Mutational analysis of a minibinder against a Tritonibacter BLUF domain-containing protein

The starting design was a 73-residue helical minibinder that lay with its second and third helices against a BLUF domain-containing protein from Tritonibacter. All structures and effects described here came from computational prediction, and binding was never measured.

Target sequence: MKHAKTKVEDITCSETGSAMLFRLLYKAKATYPPYTFHDLDILRAATEFNGANQITGFLVRSQHEYVQVLEGERSAVLDLVQRIARDQRLFDYRDIWSDKIEARMFSQWHMGYHIIGRQENGLPHRLNLLTVNSAPSLKQRAIHELAQLALERYSEPSLQQ

Starting design: MEEWIEEFMEKFMEEFKKRAKGAPPAGVKRVFFEIMEEYLKKLRKRGISEEEYEEIGELFLMRFEELQRFARR

Modelled complex:
């Protein structure tokens, strides 16, 4: 017999709460070189917008690409990526993975940032190799590895101590 | 790098540390960008070369990246 609790899963407190949580991973090509004000302008705008809209995420910059994970209410995340896709500081936007989620993995950052070429470790290998055609399980593993890297190396800044 | 750029960035970091003191973690990055904008206005009034502007941009980005790493102890 079907599980009555399975039906309850469709009407969870998270679903009946304020909003469905959503996560989206995209890749895009960078118009400008790294280590310029262009990245700072992106980070400033993202800090403001994401803070106001309860969006969390992490941005990875390589020599030629941005890779970003965004989390939040679905309509807010989708609105943000429409803005990103029109941003002249990037092009060739590709939605790599998206789905509803039950919990954030990047809750500590409205916009975390990692730039490759200044660190020995650089971009996690799986993120660098992802394409639209990559298997869904590979995409999810790469996102988890990014979250682990972010937690081990970065935090929202605090100057209280 | 030119000495005035080093002094400019040192003054920025001093002001940042003062104004960010006591801010919640989520507010520290906002304070960074607020002061950066104030300092960029000073650069526009001064009139600087494109090369100087790019060098200062790199220094701000390096400071932002350090800020992020330093908070993770």
């Amino acid at each position: 017999m079907k599980h009555a609790k399975t039906k309850v899963e469709d009407i969870t407190c998270s679903e009946t709460g304020s909003a469905m949580l959503f996560r989206l991973l995209y890749k895009a090509k960078a118009t400008y070189p790294p280590y310029t004000f262009h990245d700072l302008d992106i980070l400033r705008a993202a800090t403001e917008f994401n803070g106001a809209n309860q969006i969390t995420g992490f941005l990875v910059r390589s020599q030629h690409e941005y890779v970003q994970v965004l989390e939040g209410e679905r309509s807010a995340v989708l609105d943000l990526v429409q803005r990103i896709a029109r941003d002249q500081r990037l092009f060739d936007y590709r939605d790599i993975w998206s789905d509803k989620i039950e919990a954030r993995m990047f809750s500590q950052w409205h916009m975390g940032y990692h730039i490759i070429g200044r660190q020995e470790n650089g971009l996690p290998h799986r993120l660098n190799l992802l394409t639209v055609n990559s298997a869904p399980s590979l995409k999810q593993r790469a996102i988890h590895e990014l979250a682990q890297l972010a937690l081990e190396r970065y935090s929202e800044p605090s100057l209280q101590q | 790098m030119e000495e005035w750029i080093e002094e400019f960035m040192e003054k920025f970091m001093e002001e940042f540390k003062k104004r960010a003191k006591g801010a919640p973690p989520a507010g520290v990055k906002r304070v960074f960008f607020e002061i950066m904008e104030e300092y960029l206005k000073k650069l526009r009034k001064r009139g600087i070369s494109e090369e100087e502007y790019e060098e200062i941009g790199e220094l701000f980005l390096m400071r932002f990246e350090e800020l992020q790493r330093f908070a993770r102890r």

Binder L40, Y53, I56 and F60 surrounded target F37, while binder F33, M36, L61 and F64 covered a neighboring patch that included target L40 and L43. Binder E37 formed a salt bridge with target R44, and binder K29, Q68 and R72 hydrogen-bonded to the target backbone at M111, Y113 and Y154, respectively. This design was the first lead, and each mutant was built on and compared with the current lead. All mutations were in the binder.

(1) F60Q, E65Q and R72S reduced predicted binding. The polar glutamine at 60 gave up the phenylalanine's packing on target F37, and S72 rested on target Q108 instead of bonding to the backbone of target Y154. Q65 gained hydrogen bonds to target I115 and Y154, but these apparently did not offset the losses, which included the backbone bond made by binder K29.

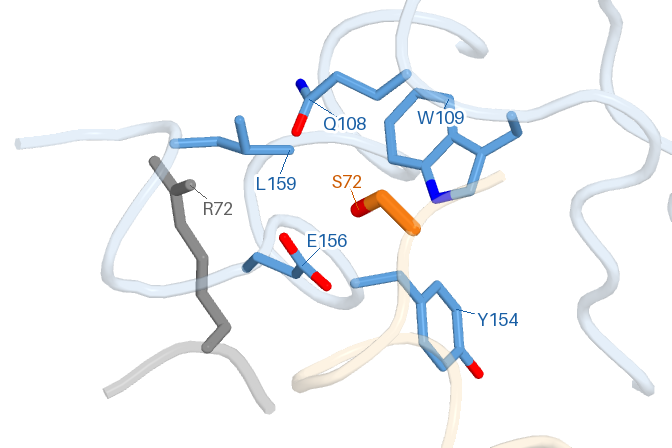
R72S near target Q108, W109 and Y154, with the old binder overlaid on the new pose, the old side chain in gray, the new one in orange and target residues in blue. The close-ups each come from a single predicted structure, whose polar contacts are dashed; the description keeps to bonds found in a majority of the models.

(2) With V28A, L40T and Q68E, predicted binding was greatly reduced. The shorter, more polar T40 only grazed target F37, and E68 lost the glutamine's contacts with target G112, Y113 and Y154 as the binder shifted. Position 28 made no lasting contact in either form, so the other two mutations were the likelier causes.

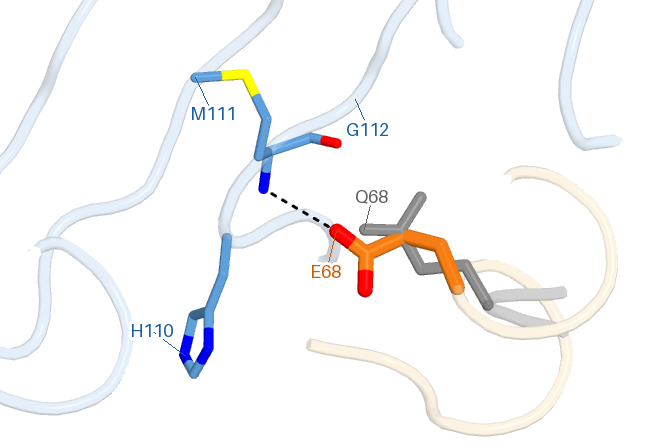
Q68E beside target H110, M111 and G112, with the old binder overlaid on the new pose.

(3) The mutant carrying F33W, G57F and R72V showed reduced predicted binding. W33 exchanged target T47 for target L40, F57 reached target Y35, L40 and I115, and V72 moved to target H110. The added bulk may have displaced the binder, since its pose changed and its Y53 came away from target F37.

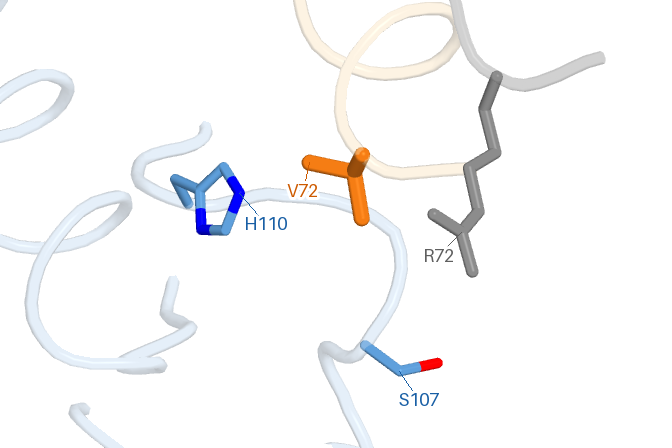
R72V near target S107 and H110, with the old binder overlaid on the new pose.

(4) G57E, L61I and F64I sharply reduced predicted binding, and the binder could not be placed reliably. In the current lead, G57 lay close to target F37 and L40, a nonpolar setting probably ill-suited to a carboxylate. The two isoleucines, which favor helices less than leucine does, also replaced residues that had packed on target L40.

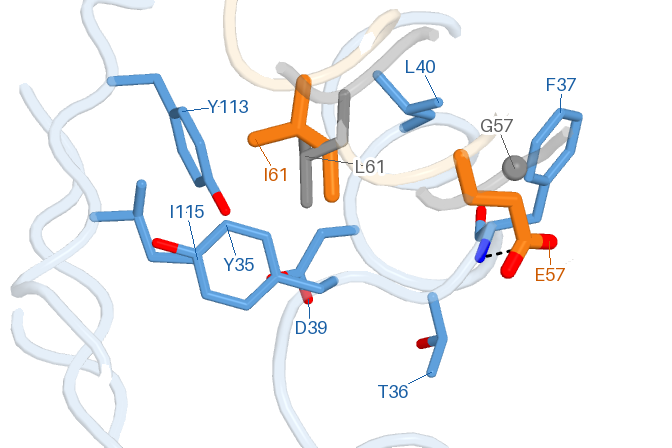
L61I and G57E among target Y35, F37, L40 and Y113.

(5) A large reduction in predicted binding followed R30N, L67W and R69N. No dependable pose emerged. R69 had packed on target Y154, whereas R30 and L67 had only brushed target T47 and L159. These modest contacts did not explain the size of the effect, although asparagine's low helix propensity may have contributed.

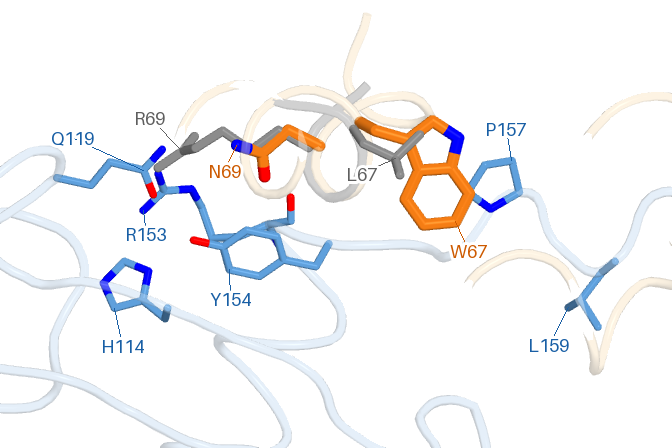
R69N and L67W near target R153, Y154, P157 and L159.

(6) For F33L, M62G and Q68G, predicted binding was strongly reduced, again with no reliable placement. F33 had spanned target L43, R44 and T47, a surface that leucine might cover less fully, and Q68 had bonded to the backbone of target Y113. M62 had made little contact, but two new glycines could have loosened the third helix.

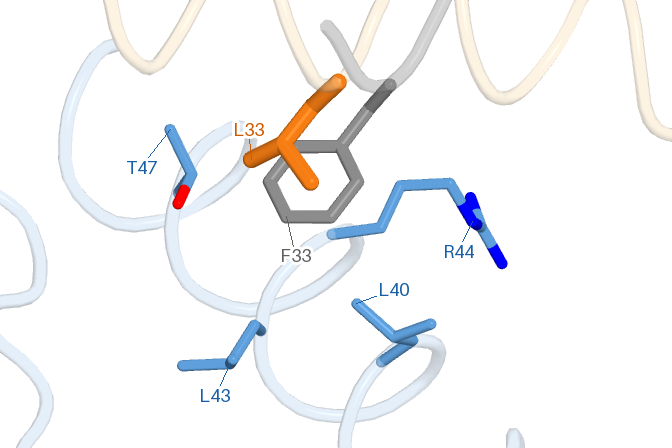
F33L facing target L40, L43, R44 and T47.

(7) Y53T, L61S and R72E together reduced predicted binding. T53 still met target F37, though with a much smaller side chain. S61 kept target Y35 but no longer reached target L40 or Y113. E72 left target Y154 and S155 to pack on target W109 and bond to the backbone of target H110.

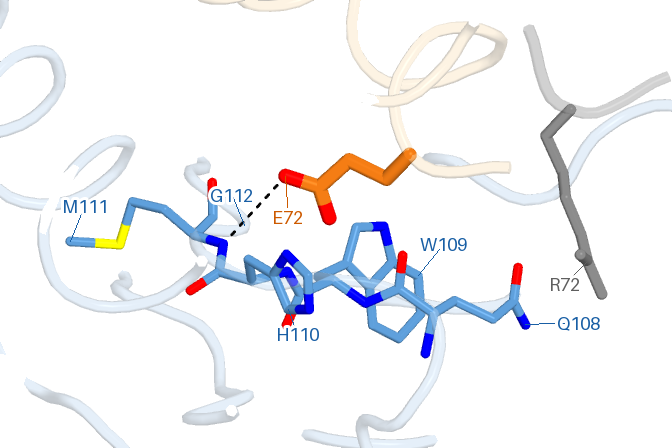
R72E near target W109, H110 and M111, with the old binder overlaid on the new pose.

(8) With E58A, L61S and R72E, predicted binding was improved. A58 and E72 touched the target only lightly and S61 lay against target Y35, while binder M62 gained target Y35 and binder F64 gained target Y113. Smaller side chains at 58 and 61 may have let the helix settle closer. This mutant differed from mutant 7 only at 53 and 58, so keeping the tyrosine, removing the glutamate, or both made the difference. All three mutations were carried forward.

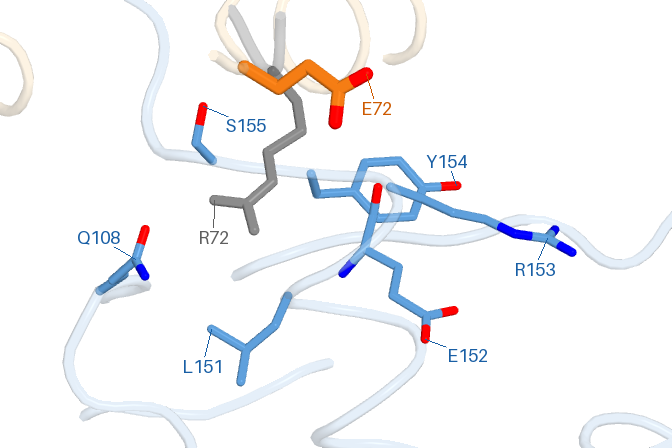
R72E beside target E152, R153, Y154 and S155.

(9) Predicted binding was reduced by Y53V, L67A and Q68H. V53 stayed on target F37, but A67 lost target P157, and H68 kept none of the glutamine's contacts with target Y113, Y154 and S155. The binder moved, breaking a salt bridge that its K29 made with target E156 in the current lead. A looser hold on the target's C-terminal stretch, less cover for target F37, or both could have been responsible.

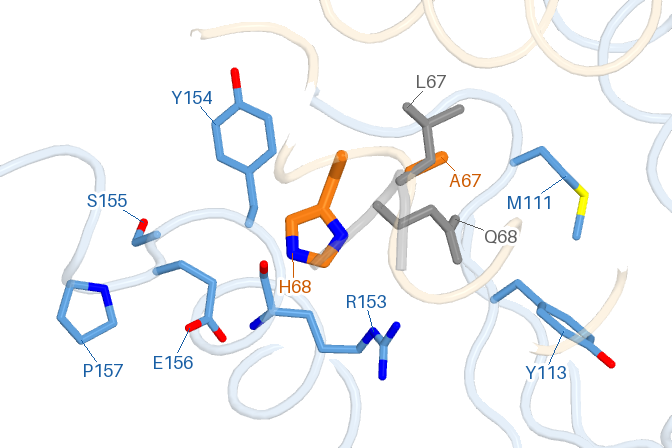
Q68H and L67A near target Y113, Y154, S155 and P157.

(10) The combination of P25A, Q68M and R69E also reduced predicted binding. In a shifted pose, M68 packed on target G112 and Y113, but its nonpolar side chain offered no substitute for the hydrogen bond to the latter. E69 retained only faint contact with target R153 and Y154, and A25 lost the proline's marginal contact with target E156 and P157.

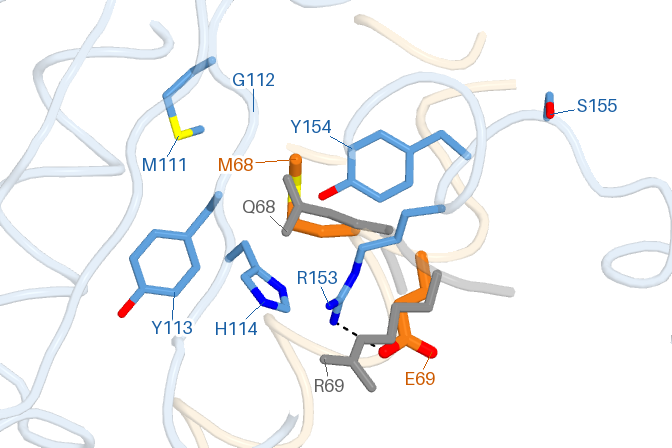
Q68M and R69E near target G112, Y113, R153 and Y154.

(11) M62I, Q68D and R69K left predicted binding essentially unchanged. I62 preserved the nonpolar contact with target Y35. The binder repositioned, losing the Q68 contacts and the K29 salt bridge, but D68 and K69 each formed a backbone-mediated hydrogen bond with target R153, and binder E65 packed on target I115. This end of the interface thus seemed to accept more than one arrangement. The current lead was retained.

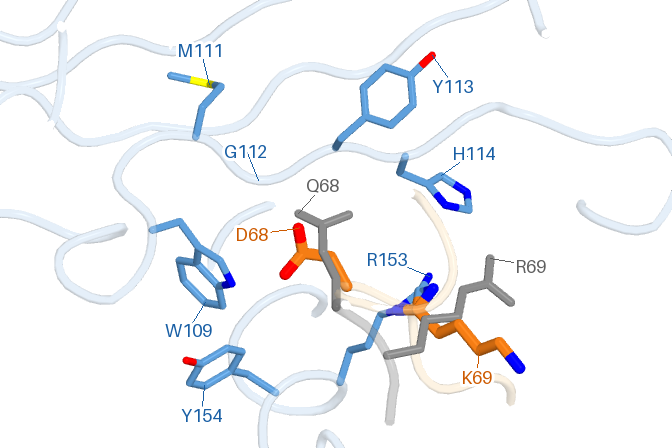
Q68D and R69K near target Y113, R153 and Y154.

(12) G22Y, L40W and L67V gave reduced predicted binding. Despite its size, W40 failed to keep the leucine's contact with target F37, and V67 lost target P157 as the pose changed. Loop position 22 stayed clear of the target. Together with mutant 2, this suggested that leucine fitted beside target F37 better than a smaller or larger residue.

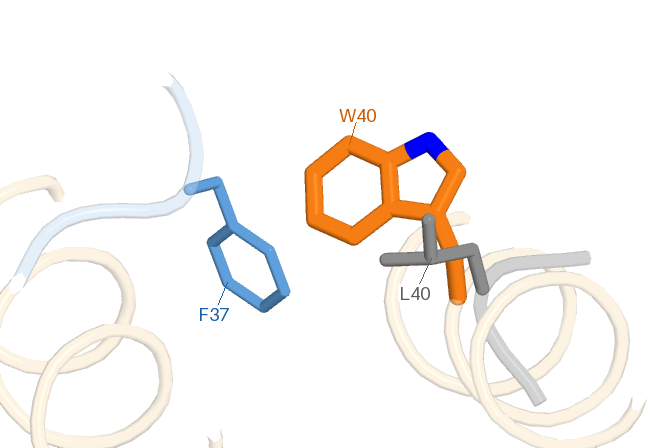
L40W beside target F37.

(13) When K17G, M36H and Y53E were introduced, predicted binding was greatly reduced and the pose became uncertain. M36 had packed on target F37 and L40, and Y53 on target F37, so polar groups probably disrupted this hydrophobic cluster. K17 had scarcely reached target L159, though a glycine there could have weakened the first helix.

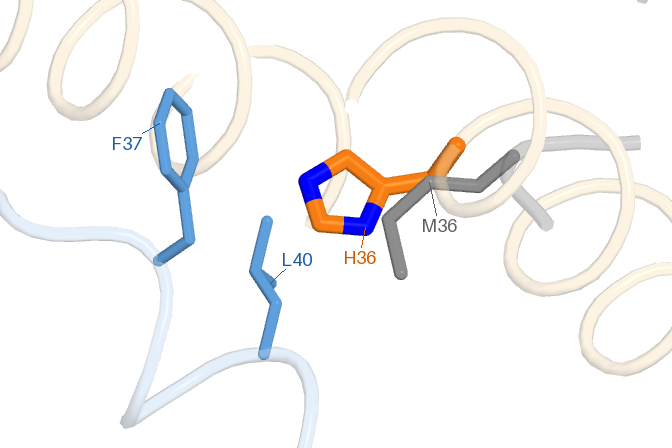
M36H near target F37 and L40.

(14) A26L, G57A and F64Y improved predicted binding. L26 reached target H110, which the alanine had not. The methyl group of A57 turned a glancing contact into packing on target T36 and F37, plausibly filling a gap without the bulk or charge tried in mutants 3 and 4. Y64 kept the ring contacts with target L40, L43 and Y113. Binder E65 gained packing and a hydrogen bond at target I115, while binder I56 left target F37. The individual effects could not be separated, and all three mutations entered the current lead.

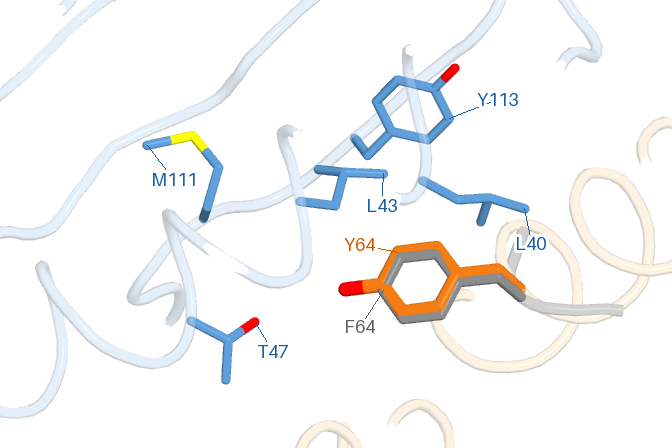
F64Y among target L40, L43, M111 and Y113.

(15) With K29L, F60V and R69Q, predicted binding was much reduced. L29 packed on target T47 in place of the lysine's bond to the backbone of target M111, and V60 touched target L40 instead of F37. Q69 stayed on target Y154 and removed a positive charge near target R153, but binder Y64 and E65 both lost some packing. As in mutant 1, removing the ring at 60 was a plausible cause.

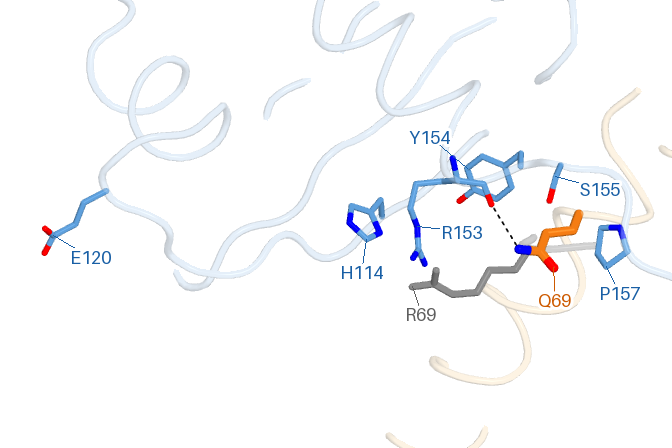
R69Q near target H114, R153 and Y154.

(16) The mutant with Y53L, L59T and E65Q had reduced predicted binding. L53 remained on target F37, and position 59 made no lasting target contact before or after. Q65 kept the packing and backbone bond at target I115 but lost the hydrogen bond to target H114, and binder Y64 left target L40. This was another loss accompanying replacement of Y53, suggesting that simple contact with target F37 could not stand in for an aromatic ring.

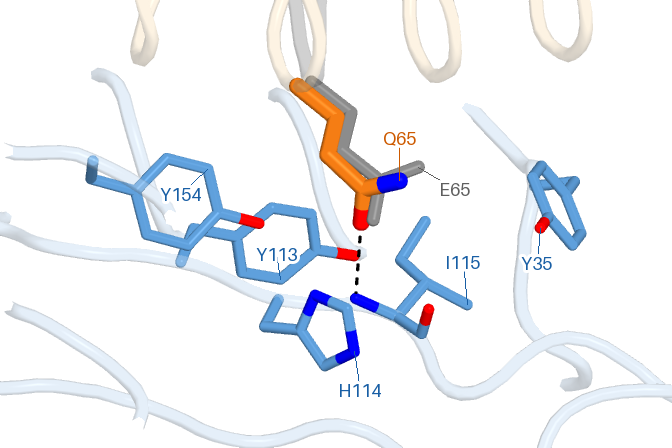
E65Q near target Y113, H114 and I115.

(17) For E3Q, K29G and E65Q, predicted binding was improved. Position 3 stayed away from the target, and G29 gave up the bond to the backbone of target M111. The binder shifted, perhaps because the long lysine was gone, and its L26 spread onto target Q108 and W109. Q65 packed along target Y113, H114 and I115 and kept both of the glutamate's hydrogen bonds, although binder A58 and Q68 lost theirs to target Y35 and Y113. Because E65Q also appeared in mutants 1 and 16, it could not be credited alone. All three mutations were kept.

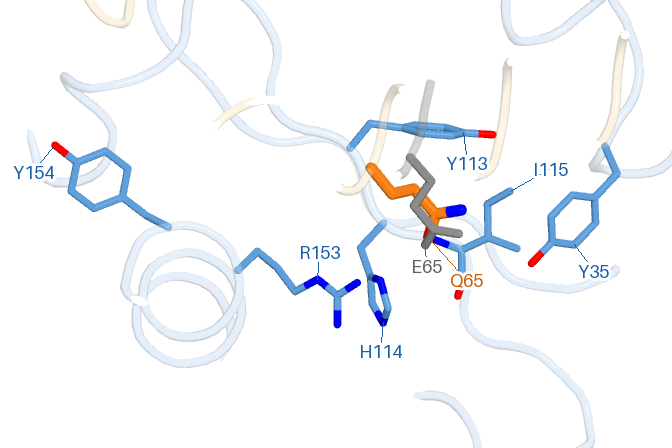
E65Q alongside target Y113, H114, I115 and Y154.

Mutant 17 was the best design overall, with a confidently modelled interface and predicted binding greatly improved over the start. It carried E3Q, A26L, K29G, G57A, E58A, L61S, F64Y, E65Q and R72E.

Final design: MEQWIEEFMEKFMEEFKKRAKGAPPLGVGRVFFEIMEEYLKKLRKRGISEEEYEEIAALFSMRYQELQRFAER

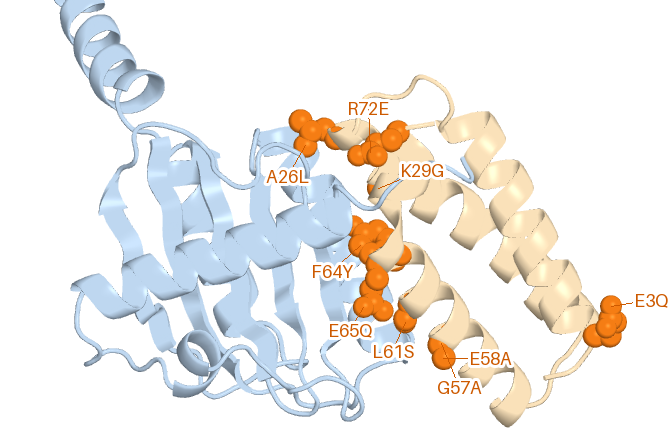
The final complex, with the target in pale blue, the binder in pale orange and side chains that differ from the start as orange spheres.

The predictions favored a hydrophobic enclosure for target F37, built from binder M36, L40 and aromatic rings at 53 and 60. They favored small residues where the third helix passed target Y35, T36 and F37, namely alanine at 57 and 58 and serine at 61, with a nonpolar neighbor at 62. Binder F33 and Y64 supplied rings against target L43, the tyrosine also bonding to the backbone of target M111, and binder E37 paired with target R44. Farther along, the favored arrangement had leucine at 26 on target Q108 to H110, glycine at 29, and glutamine at 65 bonding to target H114 and the backbone of I115. Binder Q68 rested on target W109 and Y154, though aspartate was tolerated there in one combination.

The predictions disfavored polar or charged replacements around target F37, loss of the rings at 53 or 60, resizing of the residues at 33 or 40, and bulk or charge at 57. Since every mutant carried three mutations, these preferences remained inferences from combinations.